# Nanobody variants against a bacterial EthD domain-containing protein

Target sequence: MLYGEPERPEEFDHYYDQTHVPLASKMRGLSRWTITKFEPAPDGTPPPYYYAAELYAETREALEEVLASDEGRAANADVEEFATGGAVYCFGPEVDVPVEGSSR

Starting nanobody, numbered sequentially rather than by an antibody scheme: DVQLVESGGGLVQPGGSLRLSCAASGDVSSIFDAGWYRQAPGKQRELVATITSYGKANYADSVKGRFTISRDNAKNTVYLQMNSLRPEDTAVYYCNALISPGGPEYYNYWGQGTLVTVSS

The two are predicted to dock like this:
């Protein structure tokens, strides 16, 4: 999920942390869940998205079942309460890219 | 300019049947997950049924065996077949879906609702 710049970033952050995360944490069947708050450019330009939430499951079907559960639908419905900059959903398989040593 | 429009609500006697439709209109490329919710007067909105993009359905316990969710991806339409209706099924029914207007991004949409009244 990618969230657009909210009208009130401090209110978004507070609601997300205090209300949305506890509600969405009731979802079962995720193997990983991460949150990224994007940083502005060095010149202060806002990023194209404000927040990313990455939800992982073992299969596409397993992920869809989590999102279609009572808890998943409740979490999705709650997005309207704080995402004044909108929310975009994208789906795809994660592919690990092998990395060789950290030479610079 | 994507819209979800519910239809098929109305007044029905207990034990009767109704079929709700939720049609996605505008620039619709595909529908991902979809669901039906209902809200009775003075109550919180509750989940009724959900369907995955590949057609797997889930139901609230209160409607299992009576209601069937289905989808027609070619028509961008989601259905709720409601059988053996009871007075407690009286509510405004809303559809909700993740819809792509084109490209890889999906957005969440809600319909405006259709009223179902079951009166004895």
């Amino acid at each position: 999920m990618l969230y657009g710049e909210p009208e009130r970033p401090e209110e978004f952050d507070h609601y997300y942390d205090q209300t949305h995360v506890p509600l969405a944490s009731k979802m079962r069947g995720l193997s990983r869940w991460t949150i990224t708050k994007f940083e502005p450019a060095p010149d202060g330009t806002p990023p194209p998205y404000y927040y990313a939430a990455e939800l992982y499951a073992e299969t596409r079907e397993a992920l869809e079942e989590v999102l279609a559960s009572d808890e998943g639908r409740a979490a999705n419905a709650d997005v309207e309460e704080f995402a004044t900059g909108g929310a975009v959903y994208c789906f795809g398989p994660e592919v690990d890219v092998p990395v060789e040593g950290s030479s610079r | 300019d994507v819209q979800l429009v519910e239809s098929g609500g109305g007044l029905v006697q207990p034990g009767g049947s109704l079929r709700l439709s939720c049609a996605a209109s505008g620039d619709v490329s595909s529908i991902f997950d979809a669901g039906w919710y209902r809200q009775a007067p003075g109550k919180q909105r509750e989940l009724v049924a959900t369907i995955t993009s590949y057609g797997k359905a889930n139901y609230a316990d209160s409607v299992k065996g009576r209601f069937t969710i289905s989808r027609d991806n070619a028509k961008n339409t989601v259905y709720l077949q409601m059988n053996s209706l009871r007075p407690e099924d009286t509510a405004v029914y809303y559809c909700n879906a993740l819809i792509s207007p084109g490209g890889p991004e999906y957005y969440n949409y809600w319909g405006q609702g259709t009223l179902v009244t079951v009166s004895s």

All structures and effects on binding described here come from computation, and none has been measured.

## Trial 1

Thr50Ile + Tyr54Met ranks worse than the starting design. In the binder's CDR2, Thr50 hydrogen-bonds to the backbone of target Ala68, and Tyr54 to target Glu65 and the Glu61 backbone. Both replacements lack a hydroxyl, a possible cause, but the variant has no reliable pose to check.

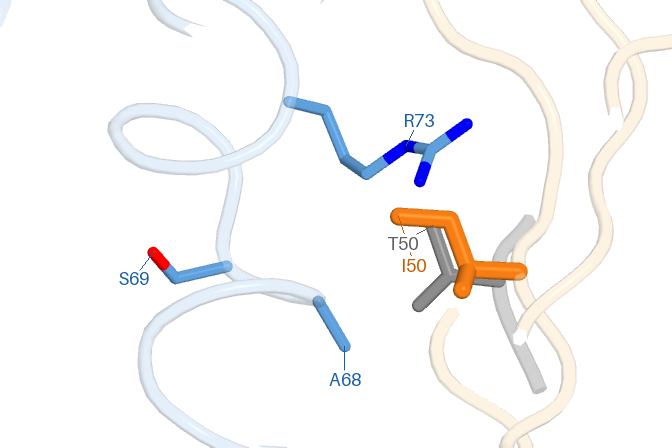
Thr50Ile near target Ala68, Ser69 and Arg73, with the old side chain gray, the new one orange and target residues blue. Each close-up shows one of several predicted models, with close polar atoms joined by dashes; the text follows the consensus of the predictions, so the two can differ.

## Trial 2

Predicted affinity decreases with Thr50Ser + Leu98Asn + Tyr107Arg. Serine keeps the CDR2 hydroxyl, but the CDR3 swaps put polar groups where Leu98 and Tyr107 rest on target strand residues Tyr89 and Val88, respectively. Poorer hydrophobic packing is plausible, although the binder's placement is uncertain.

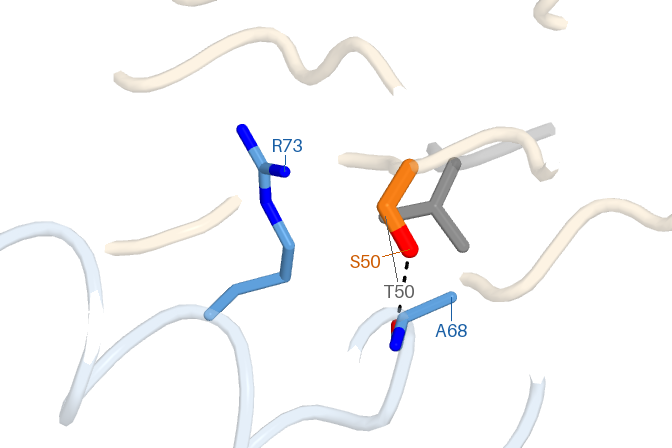
Thr50Ser beside target Ala68 and Arg73.

## Trial 3

Leu98Ile + Tyr106Trp + Asn108Ile is disfavored by the calculation. Binder Tyr106 pairs backbone to backbone with target Tyr89 and packs against Tyr89 and Phe91, while binder Asn108 hydrogen-bonds to target Asn76. The swaps reshape this CDR3 surface and remove a polar side chain, but no dependable pose shows which change matters.

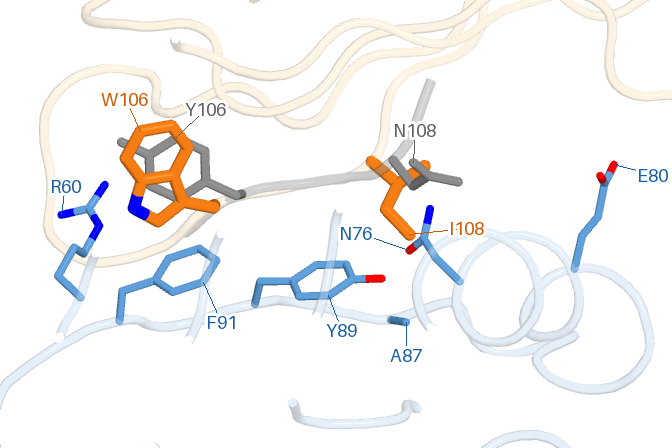
Tyr106Trp + Asn108Ile amid target Arg60, Asn76, Glu80, Ala87, Tyr89 and Phe91.

## Trial 4

Phe32Met + Thr50Ser + Thr52Val ranks better and becomes the running best. In CDR1, Met32 keeps phenylalanine's contacts with target Glu64 and Phe91 but leaves Arg60. In CDR2, Ser50 preserves the bond to the target Ala68 backbone, and Val52 extends its packing from target Glu64 to Glu65. Binder Tyr54 stops packing on Glu64, while binder Asn58 gains a hydrogen bond to target Asp70. The smaller Ser50 may let the loop settle differently, though the three swaps share the credit.

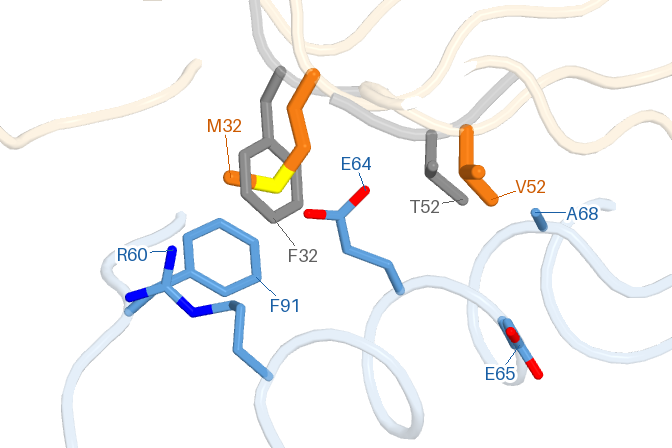
Phe32Met + Thr52Val near target Arg60, Glu64, Glu65, Ala68 and Phe91.

## Trial 5

With Ser50Thr + Tyr107His, the modelled interaction gets weaker. His107 still lies against target Val88, but Thr50 loses serine's contacts with target Ala68. Hydrogen bonds from binder Tyr37 to the target Arg73 backbone and from binder Asn58 to target Asp70 also disappear. Threonine's extra methyl group may disturb the fit against this helical surface.

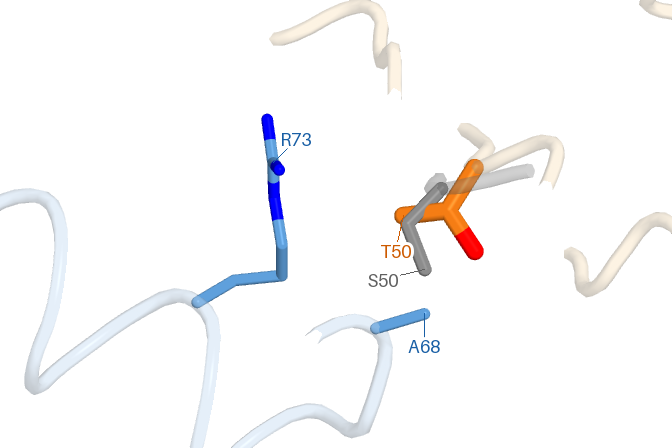
Ser50Thr beside target Ala68 and Arg73.

## Trial 6

Asp33Gly + Val52Thr increases predicted affinity, and both swaps are carried forward. Asp33 in CDR1 holds a negative charge close to target Glu64, so glycine, which makes no lasting contact, probably relieves repulsion. The restored Thr52 packs on Glu64 alone. Binder Tyr54 regains its packing on Glu64 and Asn58 bonds to the target Ala68 backbone, while framework Trp110 loses its hydrogen bond to target Glu80.

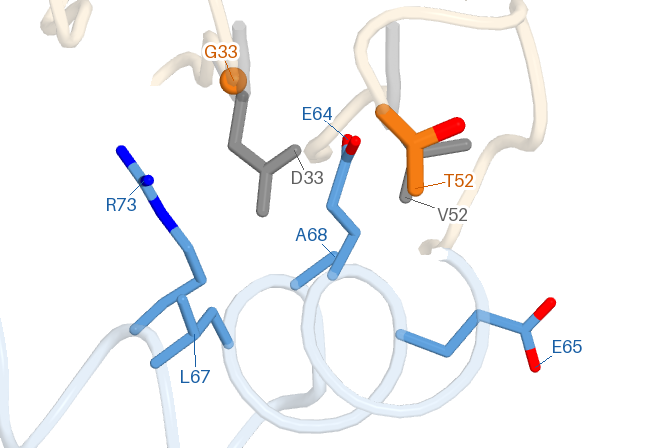
Val52Thr + Asp33Gly near target Glu64, Glu65, Leu67, Ala68 and Arg73.

## Trial 7

Tyr107Arg + Asn108Ser leaves the ranking essentially unchanged and is not kept. Arg107 packs on target Val88 as tyrosine does, perhaps through its aliphatic stem. The shorter Ser108 only grazes target Asn76, giving up asparagine's hydrogen bond. Unless the effects cancel, neither that bond nor the aromatic ring appears essential.

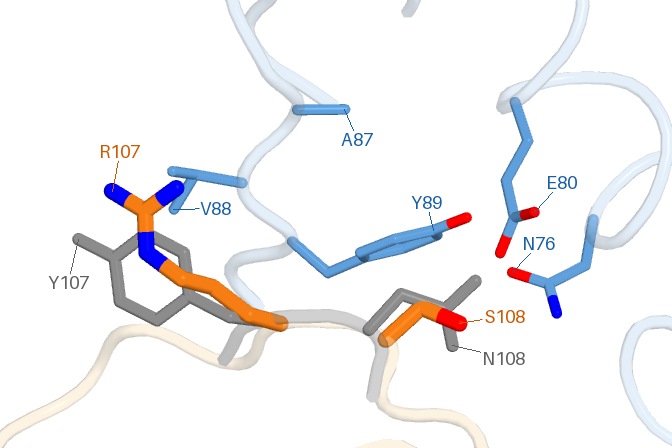
Tyr107Arg + Asn108Ser near target Asn76, Glu80, Ala87, Val88 and Tyr89.

## Trial 8

Ser53Thr + Tyr54Ile + Asn108Arg ranks far worse. In the running best, binder Ser53 bonds to target Glu64 through both backbone and side chain, and Tyr54 lies over target Glu61 and Glu64. Branched replacements may fit this helix poorly, and arginine may crowd the site at target Asn76. No credible pose is available to test either idea.

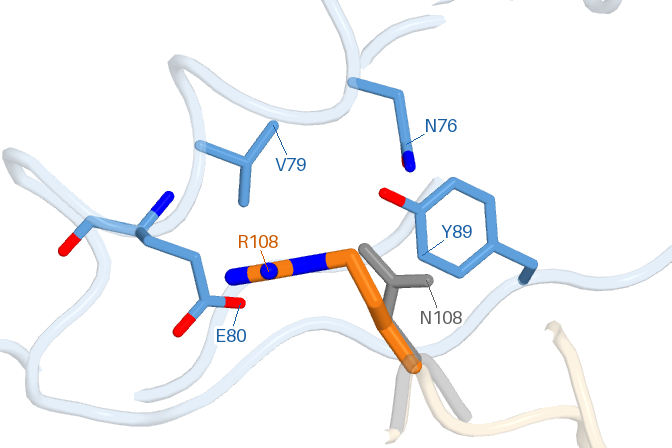
Asn108Arg, laid onto the earlier design's pose, near target Asn76, Val79, Glu80 and Tyr89.

## Trial 9

The calculation disfavors Gly35Glu + Asn96Ile. Glu35 in CDR1 forms a salt bridge with target Arg73, which glycine scarcely reaches. However, Ile96 in CDR3 loses asparagine's hydrogen bonds to target Arg73 and Asn76, framework Tyr37 lets go of Arg73, and binder Ser50 stops packing on target Ala68. The new charge pair apparently cannot make up for the lost network.

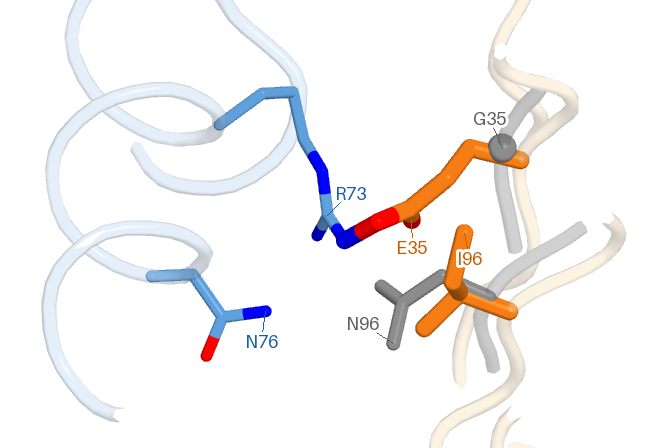
Gly35Glu + Asn96Ile beside target Arg73 and Asn76.

## Trial 10

Predicted affinity decreases sharply for Asn96Trp + Tyr106Gln. Tryptophan puts a bulky ring where binder Asn96 bonds to target Arg73 and Asn76, and glutamine removes the ring that packs on target Tyr89 and Phe91. Either could be costly, but the complex is too uncertain to separate them.

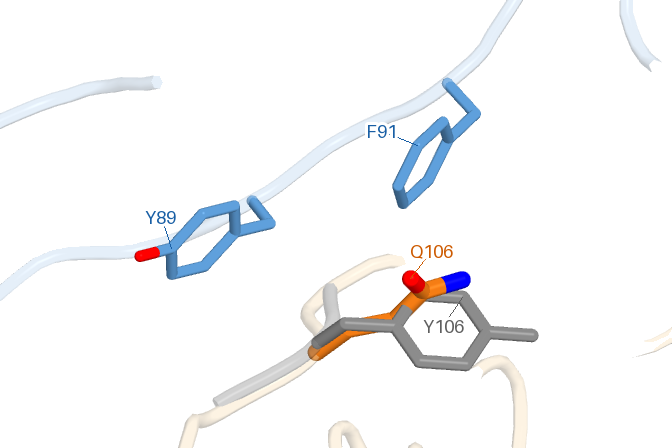
Tyr106Gln, laid onto the earlier design's pose, beside target Tyr89 and Phe91.

## Trial 11

The modelled interaction gets stronger with Tyr54Phe + Ile99Val, which becomes the running best. Phe54 gives up tyrosine's hydrogen bonds but packs along target Glu61, Glu64 and Glu65, suggesting that the ring matters more than the hydroxyl. Position 99 in CDR3 has no persistent target contact with either side chain, so any contribution is probably indirect. Binder Tyr37 loses its packing on target Arg73.

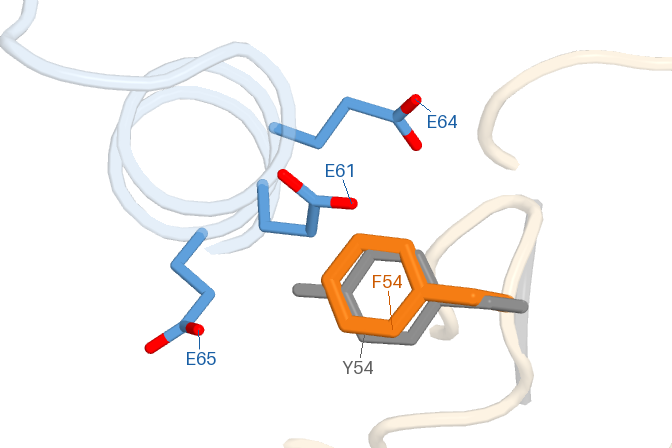
Tyr54Phe against target Glu61, Glu64 and Glu65.

## Trial 12

Gly33Gln + Asn96Tyr is strongly disfavored by the calculation. Gln33 reaches target Leu67, and binder Leu98 and Asn108 gain contacts with target Phe91 and Tyr89, respectively. Yet Tyr96 only brushes target Arg73, losing asparagine's hydrogen bonds, and the bonds from binder Tyr37 to Arg73 and binder Asn58 to target Asp70 break. Added bulk seems to disrupt this polar cluster.

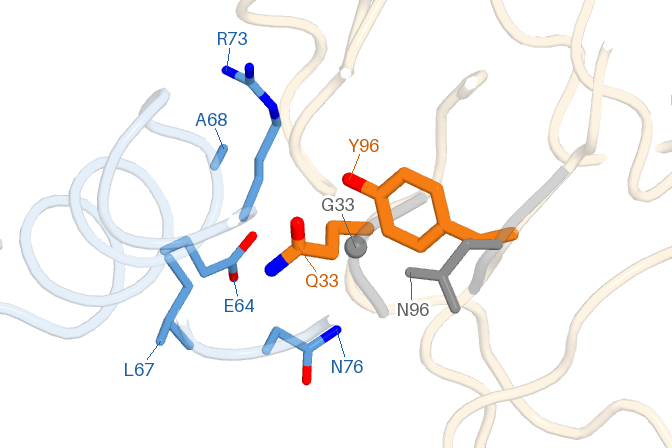
Asn96Tyr + Gly33Gln amid target Glu64, Leu67, Ala68, Arg73 and Asn76.

## Trial 13

Ser50Thr + Phe54Ser + Tyr107His ranks much worse. It repeats the swaps of trial 5 and also removes the binder ring covering target Glu61, Glu64 and Glu65. That lost packing may deepen the penalty, although the variant cannot be placed with confidence.

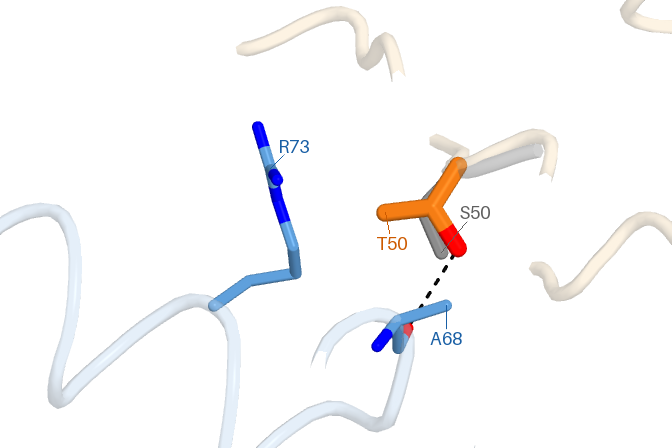
Ser50Thr beside target Ala68 and Arg73.

## Trial 14

Ser53Val + Phe54Ile makes the modelled interaction far weaker. Valine lacks the hydroxyl that binder Ser53 offers target Glu64, and isoleucine cannot present a flat face to the helix as Phe54 does. No trustworthy pose emerges, but as in trial 8, a pair of β-branched residues may suit this turn poorly.

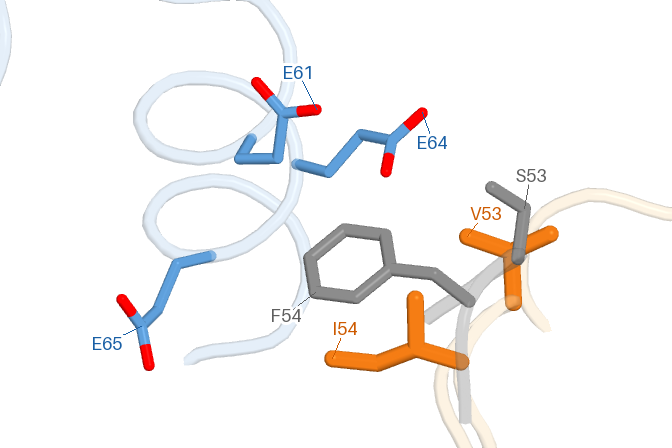
Phe54Ile + Ser53Val near target Glu61, Glu64 and Glu65.

## Trial 15

Met32Gly + Ala57Gly is favored by the calculation and joins the running best. Gly32 abandons methionine's packing on target Arg60, Glu64 and Phe91, while binder Leu98 now reaches Phe91. Position 57 in CDR2 has no stable target contact before or after. The contacts do not fully explain the gain, though the glycines may let the loops adjust.

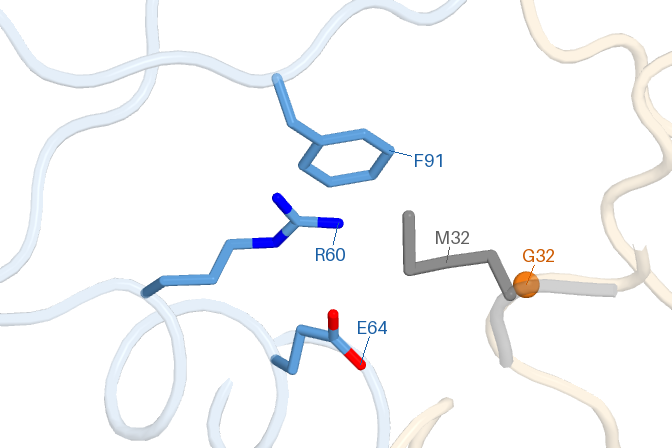
Met32Gly near target Arg60, Glu64 and Phe91.

## Trial 16

For Ser50Thr + Phe54Tyr + Val99Ile, predicted affinity decreases greatly. Tyr54 recovers its hydrogen bonds to target Glu61 and Glu65, and Ile99 stays clear of the target. Thr50 bonds to target Ala68 but no longer packs on it, and binder Thr52 loses contact with Glu65. As in trial 5, binder Tyr37 and Asn58 lose their bonds to the target Arg73 backbone and Asp70, which points to Thr50 without isolating it.

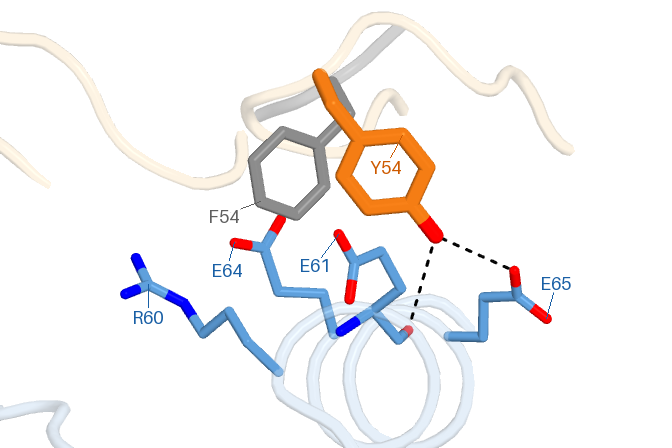
Phe54Tyr near target Arg60, Glu61, Glu64 and Glu65.

## Final design and target preferences

The best design comes from trial 15 and carries Phe32Gly + Asp33Gly + Thr50Ser + Tyr54Phe + Ala57Gly + Ile99Val. It ranks far better than the start, with a moderately confident predicted interface.

Final sequence: DVQLVESGGGLVQPGGSLRLSCAASGDVSSIGGAGWYRQAPGKQRELVASITSFGKGNYADSVKGRFTISRDNAKNTVYLQMNSLRPEDTAVYYCNALVSPGGPEYYNYWGQGTLVTVSS

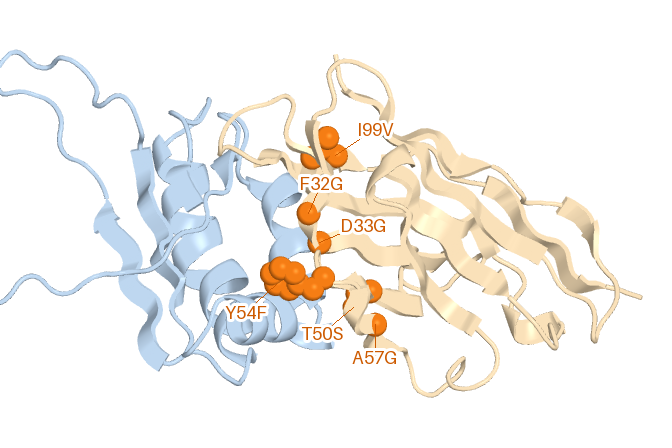
The final complex, with the target pale blue, the binder pale orange and side chains that differ from the start as orange spheres.

Along the target's acidic helix (Glu61, Glu64, Glu65), the predictions favor a binder with a small hydroxyl at Ser53 and a flat ring at Phe54, alongside the salt bridge from Lys56 to Glu65. Around target Ala68, Asp70, Arg73 and Asn76, they favor compact hydrogen-bonding side chains at binder Ser50, Asn58 and Asn96, supported by framework Tyr37. At the target's Val88–Phe91 stretch, they favor keeping the hydrophobic packing of binder Leu98 and Tyr106, with the latter's backbone paired to Tyr89. Binder positions 107 and 108 appear more tolerant, and glycine suits 32 and 33.

Although these preferences come from combined swaps, the predictions argue against placing negative charge near target Glu64, large or hydrophobic residues at binder position 96, a return to threonine at 50, and loss of the ring at 54.